The target was immunity protein Imm1 from Chitinophaga.

Target sequence: MKLSVDSWIENRNYSNDKDIKESDEAVTALQTLNGKNVTQLIVGDINGFMLIGGGPELFVVTQVVGEDKVFFNLINPGCVSDEEEITLVTGGQAGGFPKKKCVPLALAEQALTYYVKHGDRSPSLKWEE

Starting binder: SKYRGLLQQLLGAARRINGGGPDADELAEKVEQAEDEEELKALVDEMMDMIAEWFKELEEDSQ

All structures and binding effects described here were computed, not measured.

In round 1, with histidine in place of the binder's Leu6, leucine in place of both Gln9 and Ala13, and isoleucine in place of Ser62, predicted binding went down. Hydrogen bonds to target Gln40, Thr62 and Lys2 gave way to nonpolar contacts, which apparently did not compensate. The starting design remained the baseline, the best so far, to be replaced only by an improvement.

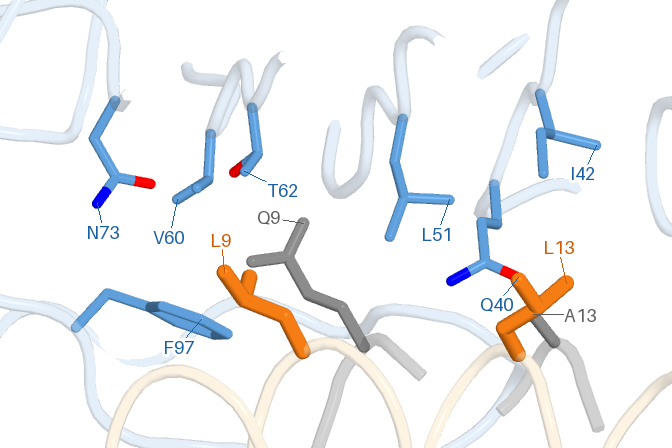
Leucine in place of Gln9 and Ala13, with old side chains gray, new ones orange, and target residues including Gln40 and Thr62 blue. Dashes in these pictures mark polar contacts in a single prediction; the text goes by what most predictions agree on, which may be fewer bonds.

Here is what round 2's histidine in place of Tyr3, methionine in place of Phe55 and asparagine in place of Leu58 did: they lowered predicted affinity. Met55 kept most of phenylalanine's contacts but lost target Lys2, suggesting that a flexible chain covered this surface less well than a flat ring.

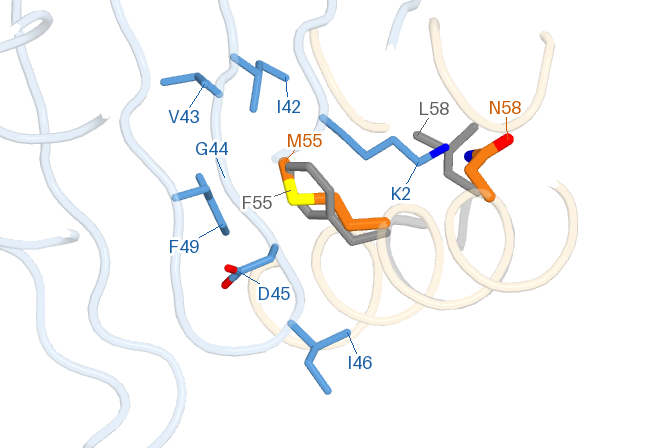
Methionine in place of Phe55 and asparagine in place of Leu58, near target Lys2 and Phe49.

Computationally, round 3's binder, carrying asparagine in place of Gly5 and methionine in place of Gln9, bound comparably to the baseline. Asn5 hydrogen-bonded to the target's Gly96 backbone, while Met9 traded a bond to target Thr62 for packing against target Leu51 and Ile52. Gains and losses may have cancelled, and neither mutation was kept.

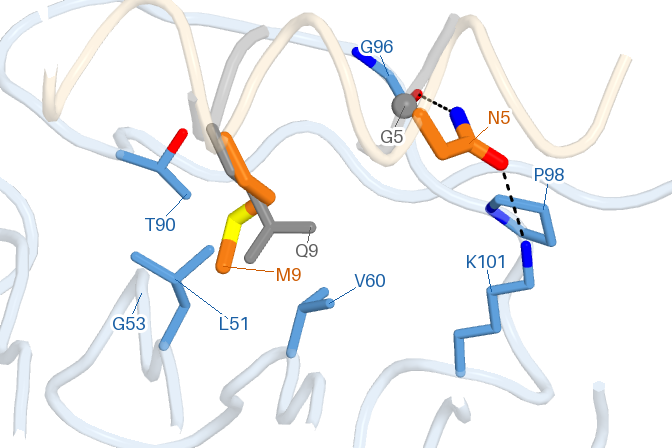
Methionine in place of Gln9 and asparagine in place of Gly5, near target Leu51 and Gly96.

Round 4 checked glutamate in place of Gln8, lysine in place of Arg15, tyrosine in place of Phe55 and arginine in place of Lys56 in silico; it looked like a downgrade. Positions 8 and 15 both lost hydrogen bonds to target Gln93, perhaps outweighing Tyr55's new bonds to the target backbone.

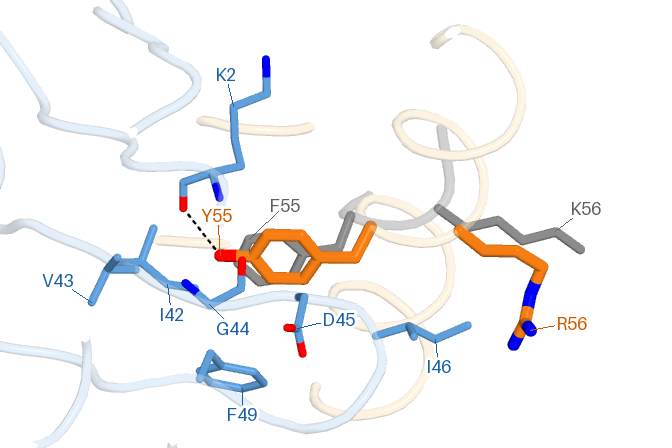
Tyrosine in place of Phe55 and arginine in place of Lys56, near target Gly44 and Ile46.

When round 5 put isoleucine in place of both Leu10 and Arg15, and phenylalanine in place of Ile51, modelled binding fell. Ile15 could not donate arginine's hydrogen bond to target Gln93, and position 10 shifted from target Phe49 to Phe71. Either change may have hurt.

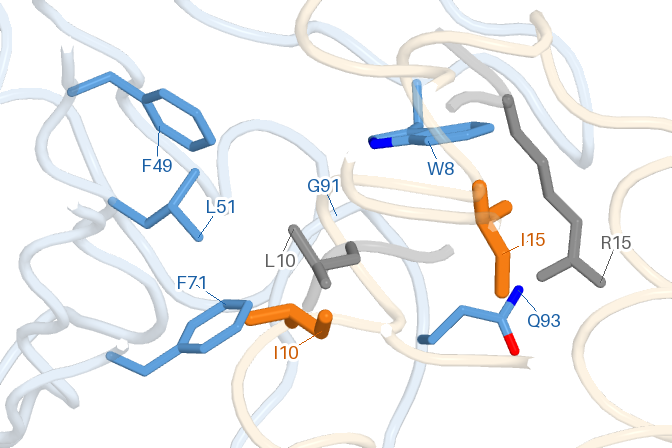
Isoleucine in place of Arg15 and Leu10, near target Phe49, Phe71 and Gln93.

Round 6's glutamine in place of Asp49, histidine in place of Trp54 and methionine in place of Phe55 lowered computed affinity. Each removed something plausibly useful: respectively, a salt bridge to target Lys69, packing against target Ser4, and aromatic contact with target Phe49.

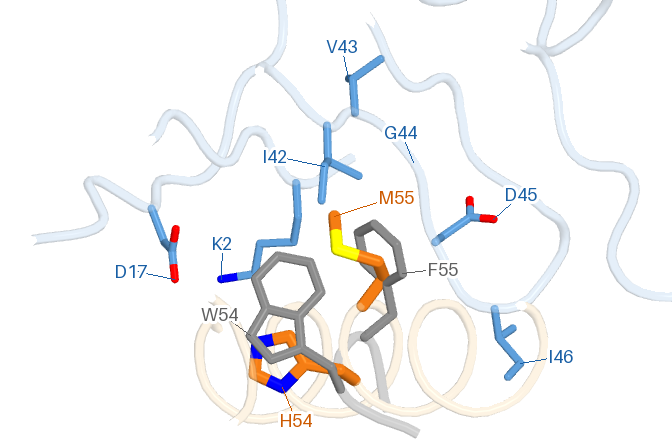
Methionine in place of Phe55 and histidine in place of Trp54, near target Asp17 and Ile42.

Round 7's binder, carrying glutamine in place of Met48, valine in place of Ala52, methionine in place of Trp54 and histidine in place of Phe55, was predicted to bind less favorably than the baseline. Met54 made no lasting contact and His55 missed target Ile42. New hydrogen bonds to the target backbone seemingly could not offset losing two large aromatics.

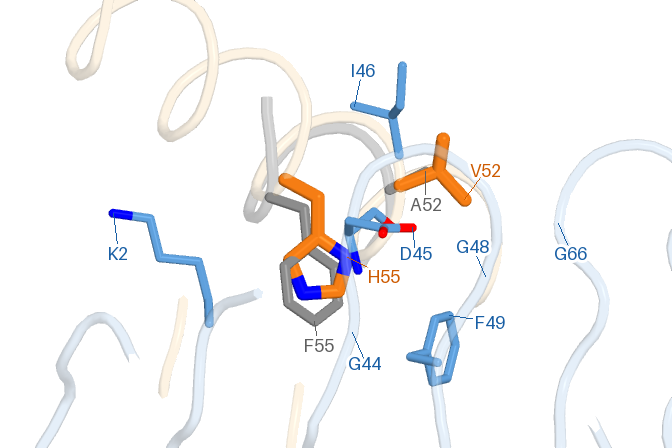
Histidine in place of Phe55 and valine in place of Ala52, near target Asp45 and Phe49.

Checked in silico, round 8's arginine in place of Lys2 and serine in place of both Gly12 and Ala13 looked like a step backward. Position 13 lost its backbone hydrogen bond to target Gln40, and binder Arg16 lost its bonds to the backbone of target Ser4 and Val5. Even slightly larger residues may have disturbed the helix's seating.

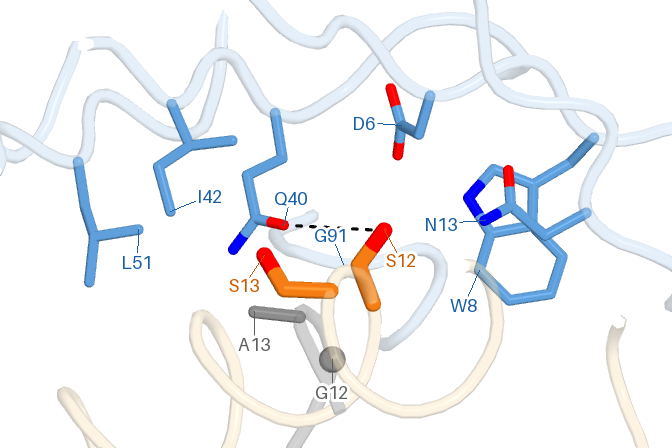
Serine in place of Gly12 and Ala13, near target Gln40 and Gly91.

With valine in place of Arg16, arginine in place of Lys41 and valine in place of Phe55, expected binding dropped in round 9. Valine could reproduce neither Arg16's side-chain hydrogen bonds nor Phe55's reach to target Ile42 and Phe49. Arg41's new bond to the target's Lys69 backbone apparently fell short of compensating.

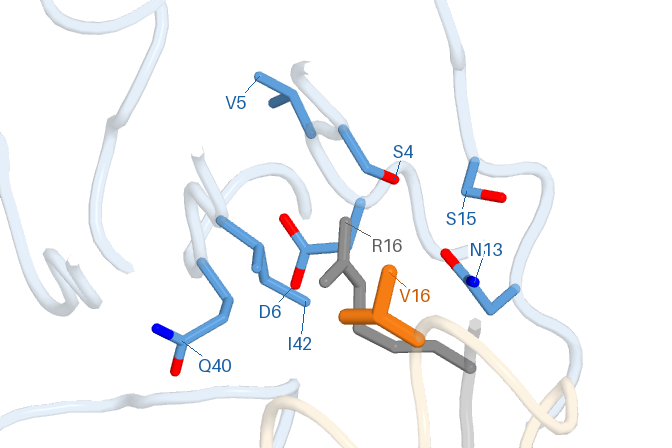
Valine in place of Arg16, near target Ser4, Asn13 and Gln40.

Here is what round 10's glutamine in place of Arg16 and lysine in place of Leu40 did: they raised predicted affinity. Unlike valine, glutamine's amide preserved hydrogen bonding to target Ser4 while the side chain lay against target Ile42. Elsewhere, binder Arg4 gained a salt bridge to target Glu85. Lys40 had no persistent target partner, though its contribution was not isolated. Both mutations entered the baseline.

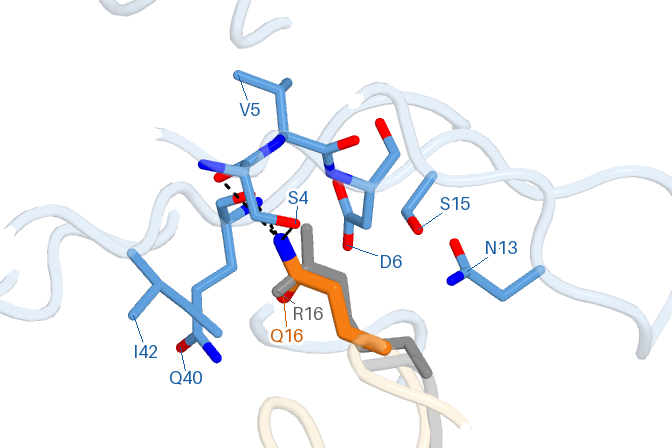
Glutamine in place of Arg16, near target Ser4, Asn13 and Ile42.

Computationally, round 11's binder, with histidine in place of Gln8 and isoleucine in place of Met48, bound about as well as the baseline. His8 stayed against target Phe97 but lacked glutamine's hydrogen bonds, while Ile48 exchanged target Phe71 for Phe49, one aromatic partner for another. The baseline stood.

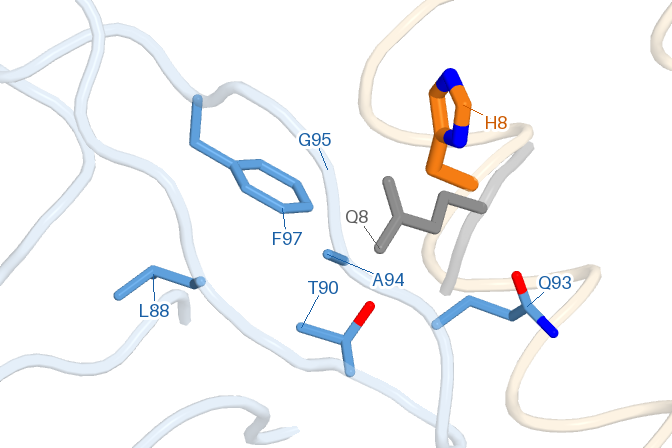
Histidine in place of Gln8, near target Thr90, Gln93 and Phe97.

Round 12 tested tyrosine in place of Asp45, aspartate in place of Trp54 and arginine in place of Phe55 in silico; it looked like a downgrade. Asp54 let go of the target, and Arg55 lost target Ile42, Ile46 and Phe49. Charged groups probably suited this hydrophobic patch poorly.

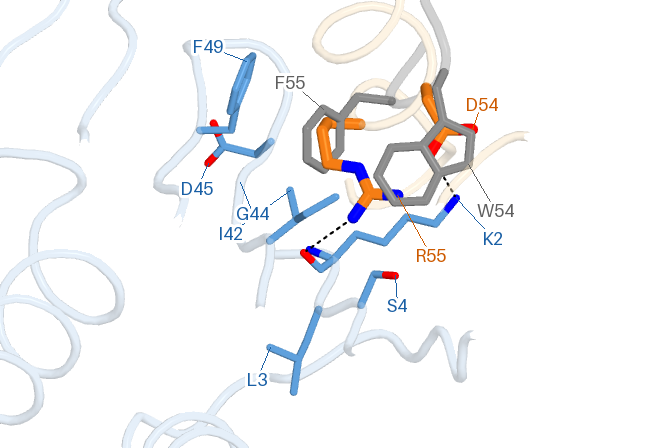
Arginine in place of Phe55 and aspartate in place of Trp54, near target Ser4 and Phe49.

When round 13 put asparagine in place of Gly5, histidine in place of Gln8, isoleucine in place of Met48 and alanine in place of Asp61, predicted binding went up. Asn5 again bonded to target Gly96, and this time His8 retained hydrogen bonds to target Thr90 and Gln93. Ile48 met target Phe49, while Ala61 stayed clear. Three of these mutations had appeared in neutral rounds, so context probably mattered. All four were carried forward.

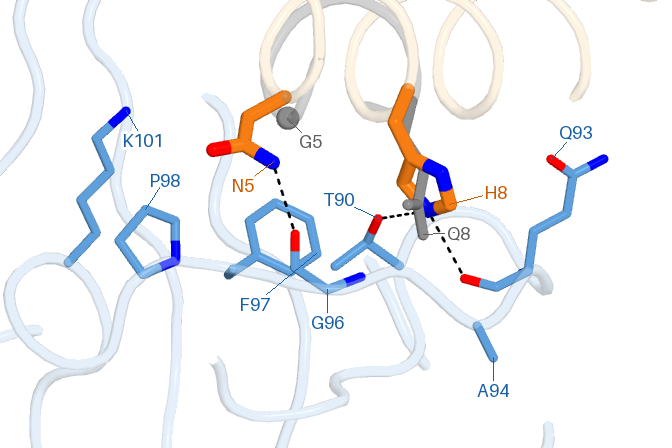
Histidine in place of Gln8 and asparagine in place of Gly5, near target Thr90 and Gly96.

Round 14's valine in place of Tyr3, isoleucine in place of Leu6, glutamate in place of Leu10 and arginine in place of Ala52 reduced modelled affinity. Val3 lost target Phe71, and Glu10 put a charge beside the target's nonpolar Phe49, Leu51 and Val64. These costs likely exceeded any benefit from Arg52's added contacts.

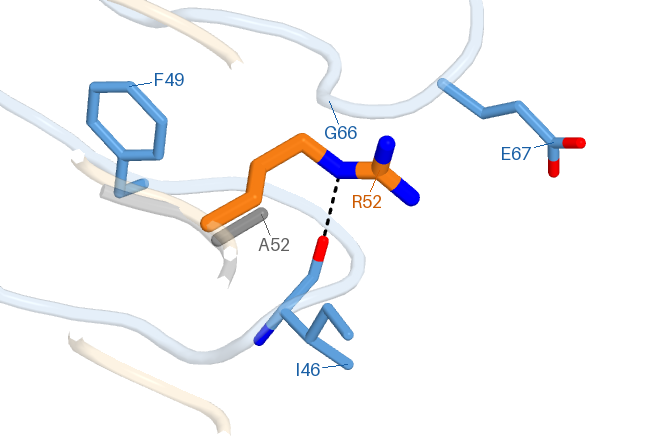
Arginine in place of Ala52, near target Ile46, Gly66 and Glu67.

Round 15's binder, carrying methionine in place of Gln9, valine in place of Asn18 and lysine in place of Ala52, was computed to bind more favorably than the baseline. Met9 nestled among target Leu51, Ile52, Val60 and Phe97, and Lys52 hydrogen-bonded to the target's Gly66 backbone. Val18 had no stable target contact, but nearby binder Gly19 and Gly21 paired backbone to backbone with target Asn13 and Asn11. Given round 3, methionine may have needed its companions. All three joined the baseline.

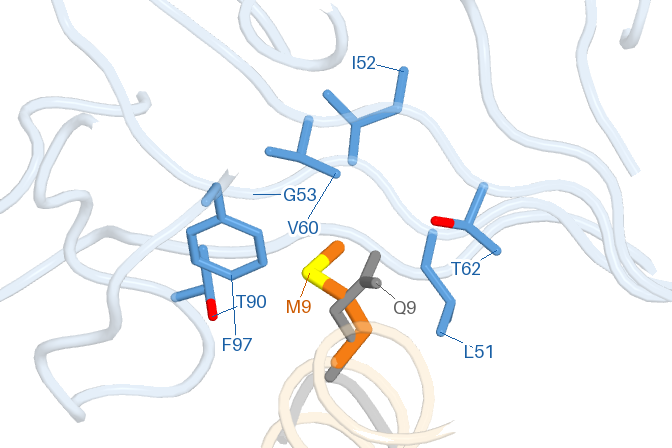
Methionine in place of Gln9, near target Leu51, Val60 and Phe97.

Checked in silico, round 16's leucine in place of Ile17 and serine in place of Ala42 looked like a setback. Leu17 only grazed target Ile42, and Ser42 stayed off the interface, so the contacts did not explain the result.

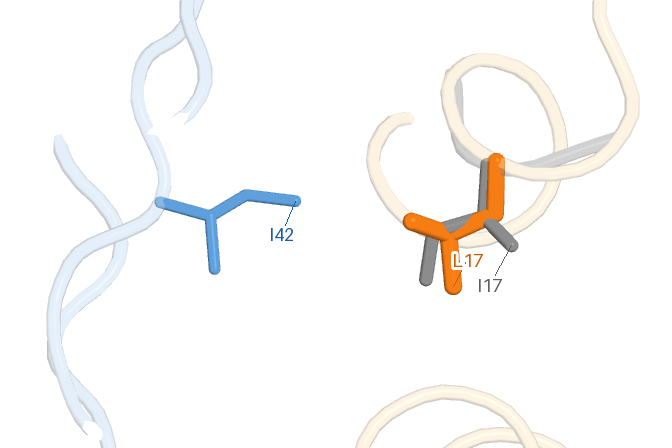
Leucine in place of Ile17, near target Ile42.

When round 17 put asparagine in place of Arg4, valine in place of Gly12, proline in place of Gly21 and asparagine in place of Ser62, predicted binding fell sharply. The salt bridge to target Glu85 vanished, as did the loop's bond to target Asn11; proline restricts the backbone and has no amide hydrogen to donate. Val12 may also have crowded target Gln40 and Gly91.

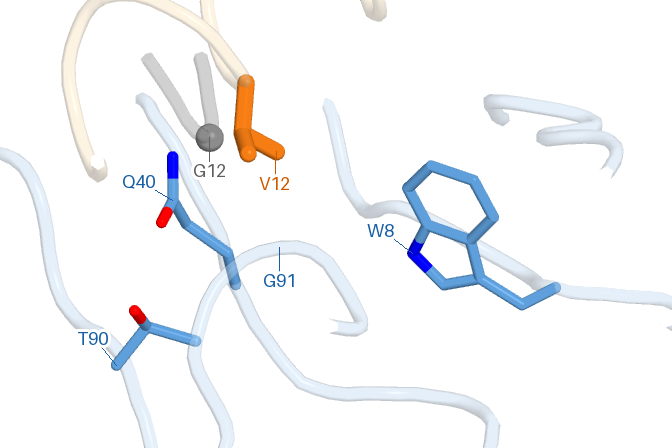
Valine in place of Gly12, near target Gln40 and Gly91.

Round 18's leucine in place of Ile17, aspartate in place of Gly21 and alanine in place of Glu32 lowered expected affinity. Although Leu17 touched target Ile42, the backbone bond to target Asn11 disappeared again, suggesting that the loop relied on glycine's conformational freedom.

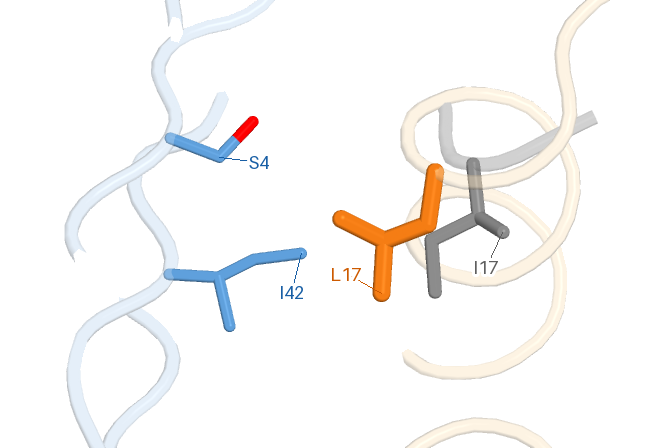
Leucine in place of Ile17, near target Ser4 and Ile42.

Computationally, round 19's binder, with tryptophan in place of Arg4, leucine in place of Lys52 and aspartate in place of Glu59, bound less well than the baseline. Leu52 gained hydrophobic contact with target Ile46 and Phe49, apparently too little to repay losing the salt bridge to target Glu85 and hydrogen bonds to target Gly96, Gly66 and Asn11.

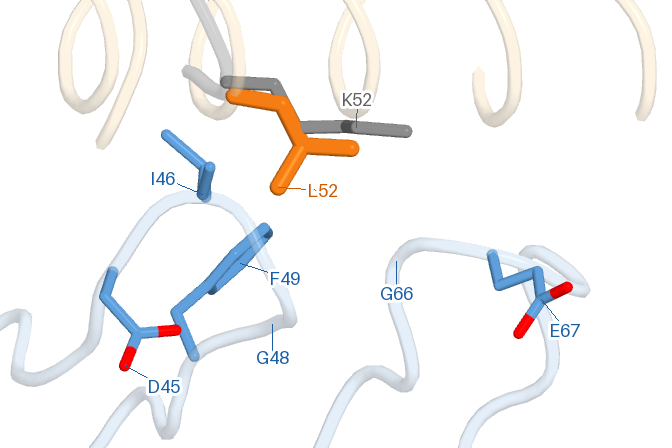
Leucine in place of Lys52, near target Ile46, Phe49 and Gly66.

The best design combined the mutations of rounds 10, 13 and 15, and was predicted to bind far better than the starting binder.

Final binder: SKYRNLLHMLLGAARQIVGGGPDADELAEKVEQAEDEEEKKALVDEMIDMIKEWFKELEEASQ

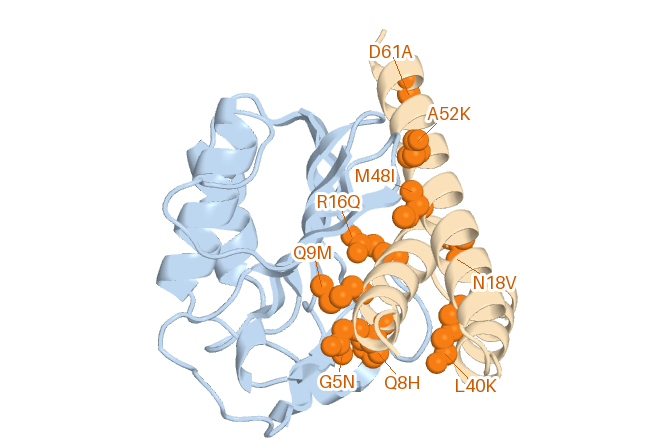
The final complex, with the target pale blue, the binder pale orange and mutated side chains as orange spheres.

Because mutations always came in groups, individual preferences remain inferences. On the binder's first helix, the predictions favored nonpolar Met9 and Leu10 against the target's hydrophobic strands, surrounded by polar partners: Arg4 for target Glu85, Asn5 for target Gly96, histidine or glutamine at 8 and Arg15 for the region around target Gln93, and Gln16 for target Ser4. They also favored small residues at 12 and 13 and glycine at 21.

On the third helix, they favored aromatic Trp54 and Phe55 around target Ile42, a hydrophobic residue at 48, Asp49 opposite target Lys69, and Lys52 reaching target Gly66. They disfavored designs that put charge at 10, 54 or 55, shrank those two aromatics, or gave up either salt bridge.